# Side-chain changes in a minibinder for a Hamadaea heavy metal-binding domain-containing protein

Target sequence: MSESAKGVGRRRVPTMMIGRAPVMALPAGVVVVTTDEIAGYAPDVILGLVVGVAPHSTSPFKEGLRSVFDGHGVDDAVRVRLMMRSRAEAIERMAAHARDIGADAVLGMRFDHRQVTDGWAEVCAYGTAVRTIRISRRRL

Starting binder, 67 residues: SNPFDEEELEQFVEVAEAFQKDMRANGGKGPSPAMLEKLRRLISPESPLTANVREFLRQFVDRLQSQ

The predicted pose of the binder on its target:
């Protein structure tokens, strides 16, 4: 609908049924984990490194908020939310990279942060893009 | 304590993020004229932002323009 009707409807599982490969018990798009495995699935193909970078401003609102307001809690709440948005953006860009090369998962995801200038930093998300396959339960 | 409820915090964060993106696009030098005009619209009574969020933004804009 509005892009639609869907939009939220881009839920998780695509229309493809679970058969052989690819495995689609994972949500639509790319599943991102910090571990090197996903229970019930194994890497079928290692597709390589994927990276997403998003900028994060560290300066403009710190000074404006504190010098205009007393900074009682507003600074902290806003700063946490802005960092979480920057991290989410980095993950999404990394996941888009992974989708473009055919991955259904990213393993071993990590963040890296690097101050670029006085007022902003780069938030980097990176990991190993893989295509997964469902494995038999009860193997272990 | 924090003067914003959750809706107000999200409103303010949306504006803060837009400002950050504008600052980066403008080389880290003050907000662009377009961003300043957007901020003025956001603090106006016609804005969809709450009065509480608009007041915080107004003080911020006043501070930016005092330089």
């Amino acid at each position: 609908m509005s892009e639609s009707a869907k939009g939220v409807g881009r839920r998780r599982v695509p229309t493809m049924m679970i058969g052989r490969a690819p495995v689609m018990a994972l949500p639509a798009g790319v599943v991102v984990v910090t571990t090197d495995e996903i229970a019930g699935y194994a890497p079928d193909v290692i597709l390589g490194l994927v990276v997403g970078v998003a900028p994060h401003s560290t300066s403009p609102f710190k000074e404006g908020l504190r010098s205009v307001f007393d900074g009682h809690g507003v600074d902290d709440a806003v700063r946490v939310r802005l960092m979480m948005r920057s991290r989410a953006e980095a993950i999404e860009r990394m996941a888009a990279h992974a989708r473009d090369i055919g991955a259904d998962a990213v393993l071993g995801m990590r963040f890296d942060h690097r101050q670029v200038t006085d007022g902003w930093a780069e938030v980097c998300a990176y990991g190993t893009a893989v295509r997964t396959i469902r494995i038999s339960r009860r193997r272990l | 304590s924090n003067p914003f409820d959750e809706e107000e915090l999200e409103q303010f964060v949306e504006v803060a993020e837009a400002f950050q993106k504008d600052m980066r696009a403008n080389g880290g030098k003050g907000p662009s004229p377009a961003m300043l005009e957007k901020l003025r619209r956001l603090i106006s009574p016609e804005s969809p932002l709450t009065a509480n969020v608009r007041e915080f933004l107004r003080q911020f804009v006043d501070r930016l323009q005092s330089q």

The site on this Hamadaea protein is largely helical, with a hydrophobic stretch (F61, L65, V68, F69, V78, L82), charged residues (R81, R85, E89) and adjoining strands carrying P55, S57, W120 and E122. The binder meets it mainly through helices 1 and 3.

All structures, and all verdicts on binding, are computed rather than measured. Each step alters the reference, the best design so far, and changes carry forward only where stated.

## R24Y

Q: Binder R24, in helix 1, rests against target P55 and W120. Does R24Y gain or lose affinity?

A: It gains predicted affinity and becomes the reference. Tyrosine keeps both contacts and hydrogen-bonds to target E122, so a ring with a polar tip probably suits these strands.

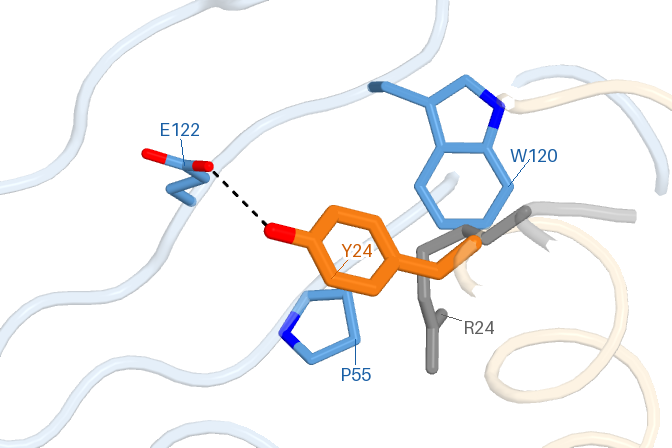
R24Y beside target P55, W120 and E122, with the old side chain gray, the new one orange and target residues blue. Each close-up shows one of several predicted models, with close polar atoms joined by dashes; the text follows the consensus of the predictions, so the two can differ.

## E17V

Q: Binder E17, in helix 1, forms a salt bridge with target R85 but lies near the like-charged E89. Does binding go down after E17V?

A: No, modelled binding stays level. Valine still touches R85, and losing both an attraction and a repulsion may roughly cancel out.

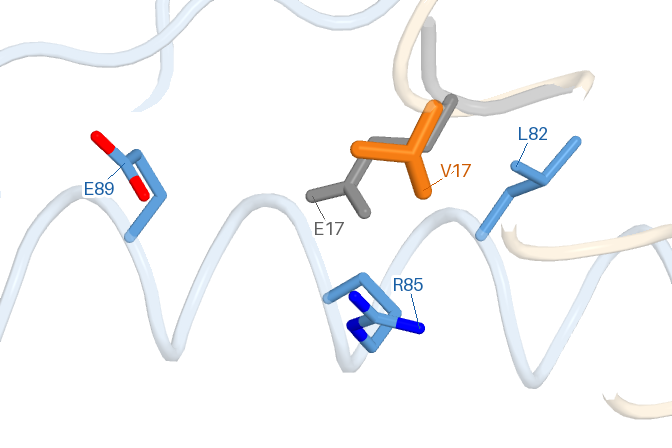
E17V with target L82, R85 and E89.

## F56K

Q: Binder F56, in helix 3, lies against target V68 and F69. What would you expect from F56K?

A: It is expected to strengthen binding, and is kept. Lysine preserves both contacts, presumably through its hydrocarbon stem, and adds a hydrogen bond to the V68 backbone that may explain the gain.

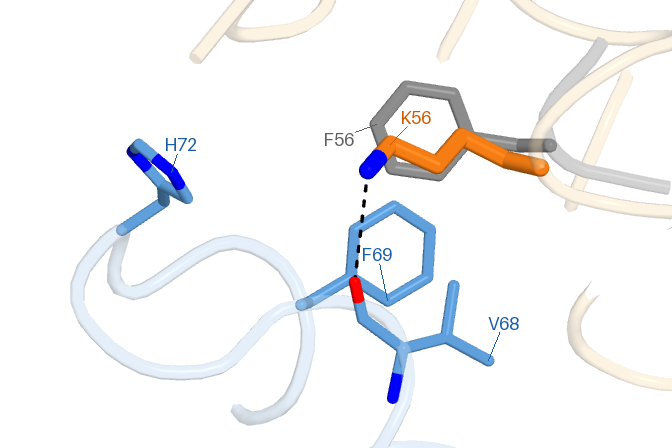
F56K with target V68, F69 and H72.

## R63W

Q: Binder R63, in helix 3, touches target S67. Determine whether binding rises after R63W.

A: No, predicted binding stays flat. Tryptophan spreads over target P60, E63, G64 and S67, while binder L64 loses target F61. Wider coverage alone seems insufficient.

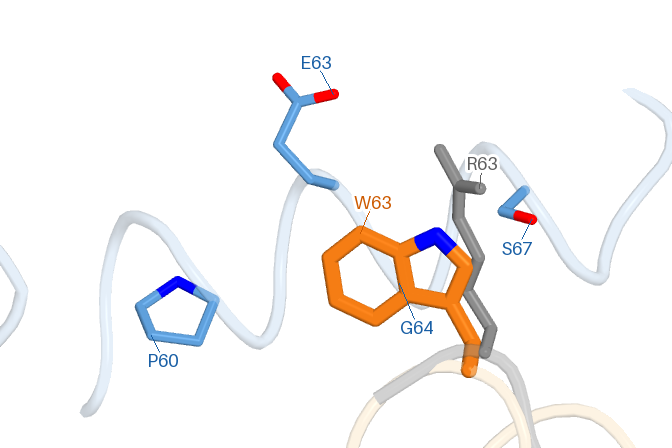
R63W with target P60, E63, G64 and S67.

## Q20L/Q67R

Q: Binder Q20, in helix 1, hydrogen-bonds to the target backbone at P55 and S57 and contacts H56, F61 and W120. The binder's terminal Q67 grazes target P60 and G64. Does Q20L/Q67R gain or lose affinity?

A: It loses predicted affinity. Leucine touches S57 and F61 without the hydrogen bonds, arginine finds no lasting partner, and binder Y24 loses its bond to target E122. The missing bonds are a plausible cause, though neither change is tested alone.

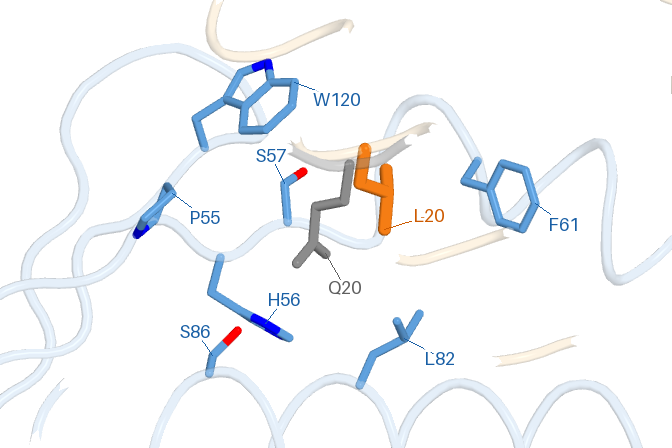
Q20L with target P55, H56, S57, F61 and W120.

## E14D/E17Y

Q: In binder helix 1, E14 only brushes target R85, while E17 pairs with it near target E89. Does binding drop after E14D/E17Y?

A: No, computed binding goes up, and both changes join the reference. Aspartate forms a salt bridge with R85. Tyrosine lies across target L82, R85, S86 and E89, hydrogen-bonding to E89 and the R85 backbone. Together they may preserve charge pairing while replacing repulsion with packing, but their shares cannot be separated.

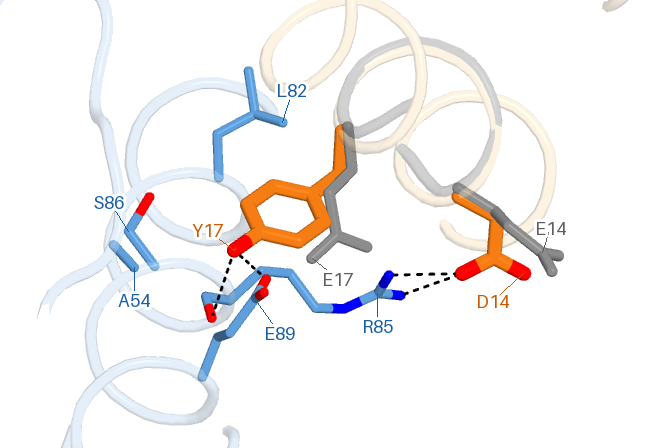
E14D/E17Y with target L82, R85, S86 and E89.

## R63F

Q: Binder R63 still meets only target S67. What should R63F do, if anything?

A: It is predicted to strengthen binding, and carries forward. Phenylalanine covers target E63, G64 and S67, where glycine leaves room for a flat ring. Unlike tryptophan, it preserves binder L64's contact with target F61, so the smaller ring may fit better.

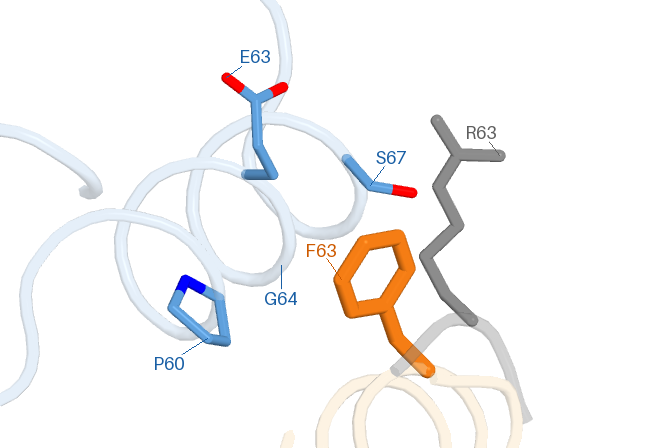
R63F with target P60, E63, G64 and S67.

## P3Y

Q: Binder P3, in the opening loop, has no stable target contact in the reference. Determine whether binding rises after P3Y.

A: No, it stays flat in the prediction. Tyrosine and binder N2 both hydrogen-bond to target H72, but bonds at a flexible edge may only repay the cost of displacing water.

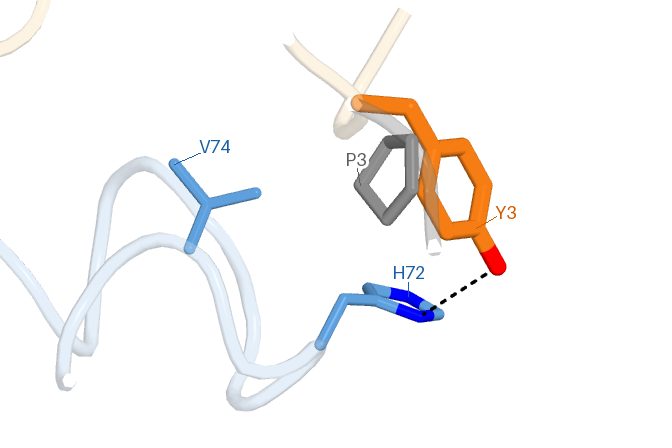
P3Y with target H72 and V74.

## L9R

Q: Binder L9, in helix 1, nestles against target A77, V78 and R81. Explain whether L9R gains or loses affinity.

A: It loses modelled affinity. Arginine gives up that packing and brings a positive charge close to R81, both probably costly.

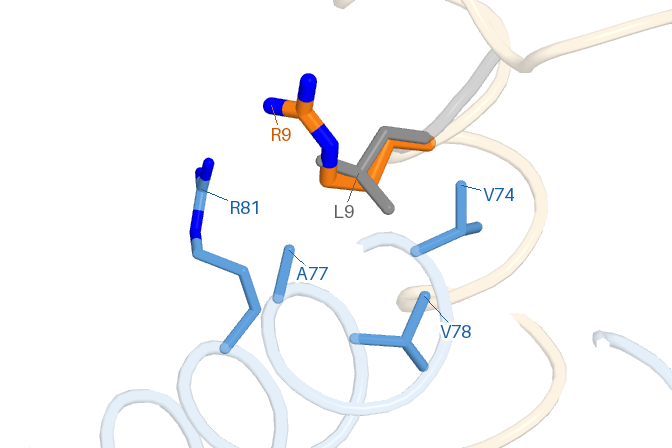
L9R with target V74, A77, V78 and R81.

## Q59M

Q: Binder Q59, in helix 3, leans on target V68. Does binding go down after Q59M?

A: No, it is predicted to stay level. Methionine makes the same contact, so extra hydrophobicity apparently offers little here.

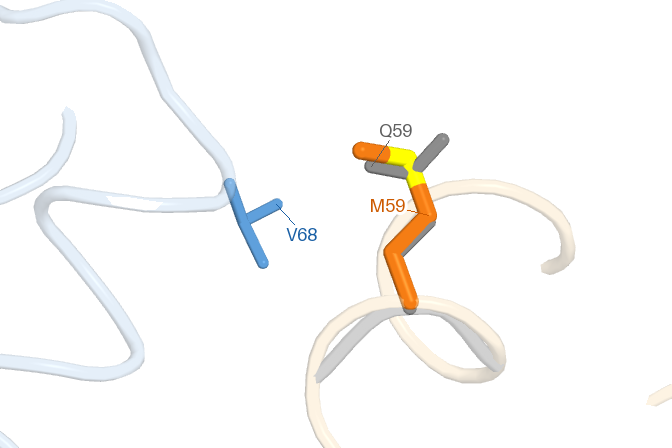
Q59M with target V68.

## L64Y

Q: Binder L64, in helix 3, contacts target F61. What would you expect from L64Y?

A: Essentially no change in predicted binding. Tyrosine touches target P60, F61 and G64 and hydrogen-bonds to the P60 and G64 backbones. Losses elsewhere, including binder Q20's bond to target S86, may offset this.

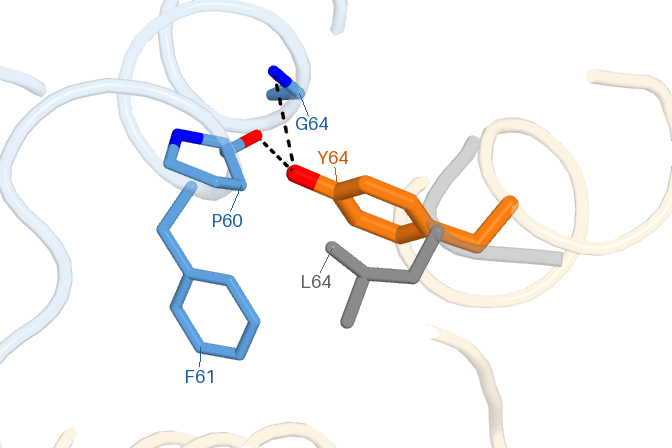
L64Y with target P60, F61 and G64.

## L64F

Q: Starting again from binder L64 against target F61, determine whether binding rises after L64F.

A: No, computed binding stays flat. Phenylalanine reaches target P60 as well as F61, but leucine seems to supply enough packing already.

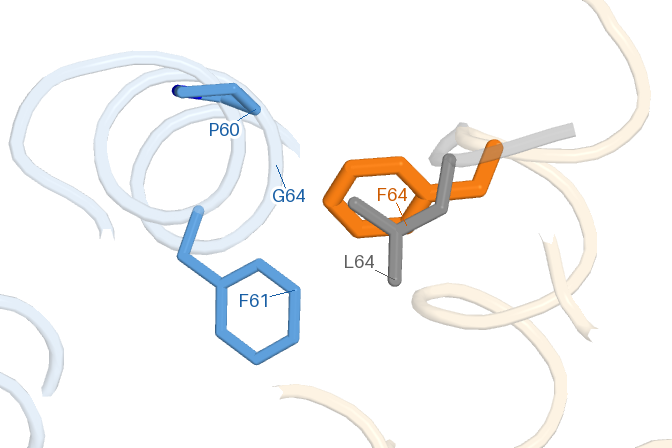
L64F with target P60, F61 and G64.

## F60L

Q: Binder F60, in helix 3, sits among target F61, G64, L65 and V68. Does F60L gain or lose affinity?

A: Neither; predicted affinity is conserved. Leucine loses V68 but retains the others, which probably suffices on this hydrophobic patch.

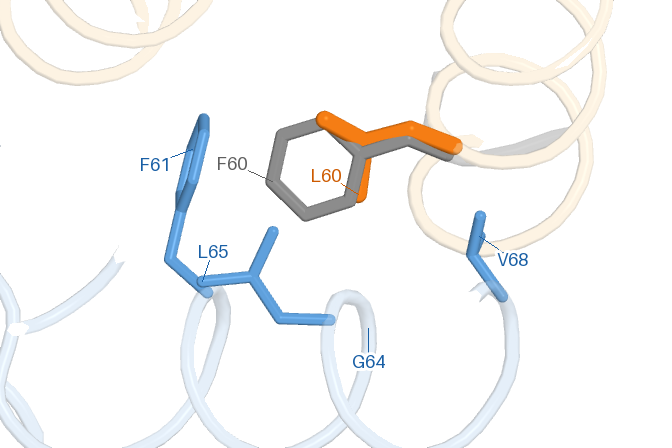
F60L with target F61, G64, L65 and V68.

## Q20Y

Q: Binder Q20 now hydrogen-bonds to target S86 as well as the P55 and S57 backbones. Does binding fall after Q20Y?

A: Yes, modelled binding falls. Tyrosine contacts target H56, S57, F61 and L82 but makes none of those bonds. As with leucine, packing seems a poor substitute for glutamine's amide, which both donates and accepts hydrogen bonds.

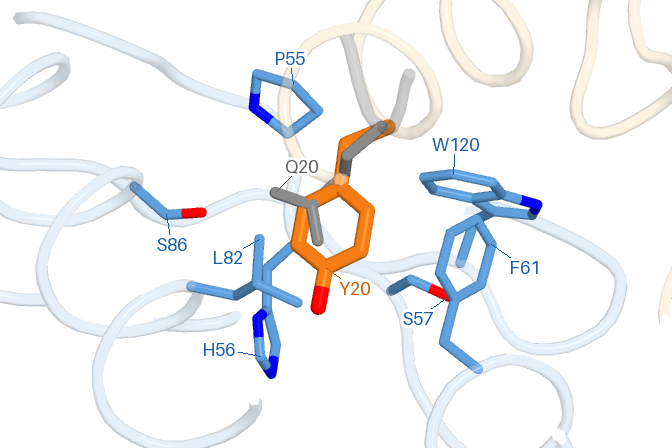
Q20Y with target P55, H56, S57, F61, L82 and S86.

## F12V

Q: Binder F12, in helix 1, presses against target L65, F69 and V78. What should F12V do, if anything?

A: It is expected to weaken binding greatly. Valine reaches only F69, and binder L9 loses target V78. The short side chain probably leaves a gap in the hydrophobic centre of the interface.

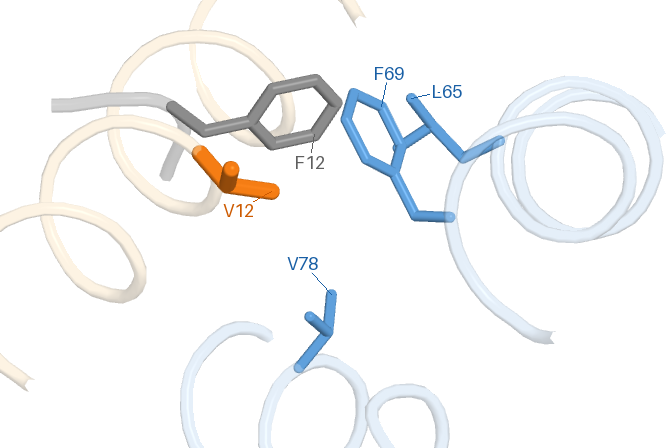
F12V with target L65, F69 and V78.

## F4S

Q: Binder F4, in the opening loop, rests on target F69 and V74. Determine whether binding rises after F4S.

A: No, predicted binding falls. Serine makes no lasting contact, and target V68 loses its hydrogen bond from binder K56 and its contact with binder Q59. The ring probably both covers hydrophobic surface and helps seat the binder.

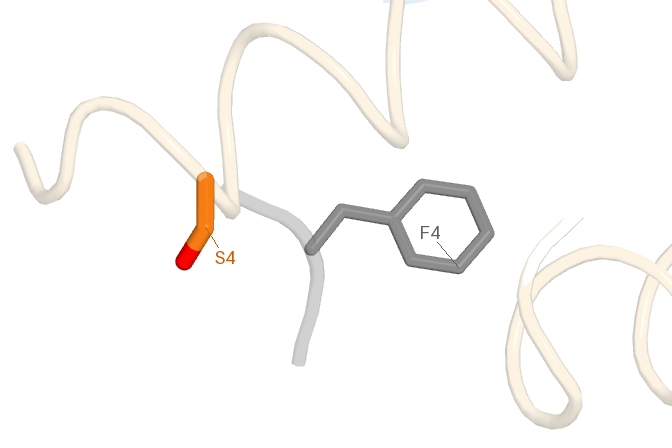
F4S, with the old binder superimposed on the new pose.

## The best design and what the target wants

The best design combines E14D/E17Y/R24Y/F56K/R63F. It is predicted to bind far better than the start, with a confidently modelled interface.

Its sequence: SNPFDEEELEQFVDVAYAFQKDMYANGGKGPSPAMLEKLRRLISPESPLTANVREKLRQFVDFLQSQ

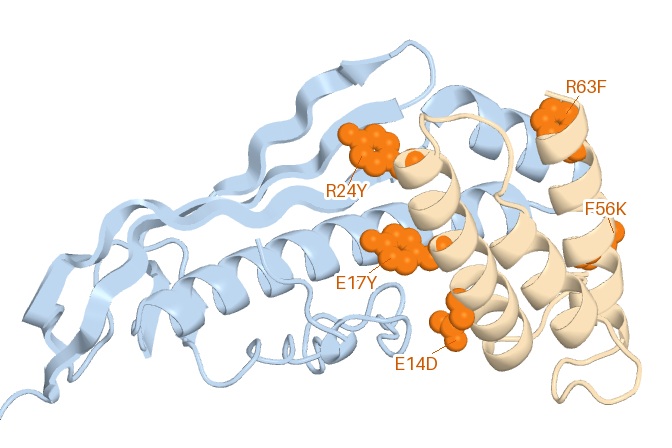
The final complex, with the target pale blue, the binder pale orange and side chains that differ from the start as orange spheres.

The predictions favor substantial hydrophobic side chains at binder positions 4, 9 and especially 12, covering the target around L65, F69, V74 and V78. Along helix 1, they favor glutamine at 20 for backbone hydrogen bonds and tyrosine at 24 against the strands. Binder D14 and Y17, supported as a pair, suit the surface around target R85 and E89. Binder E6 and E10 add salt bridges to the target's arginines, though neither is varied.

On helix 3, the predictions favor lysine at 56 and phenylalanine at 63, while positions 59, 60 and 64 tolerate the alternatives tried. They argue against small side chains at 4 or 12, positive charge at 9 beside target R81, and trading binder Q20's hydrogen bonds for packing.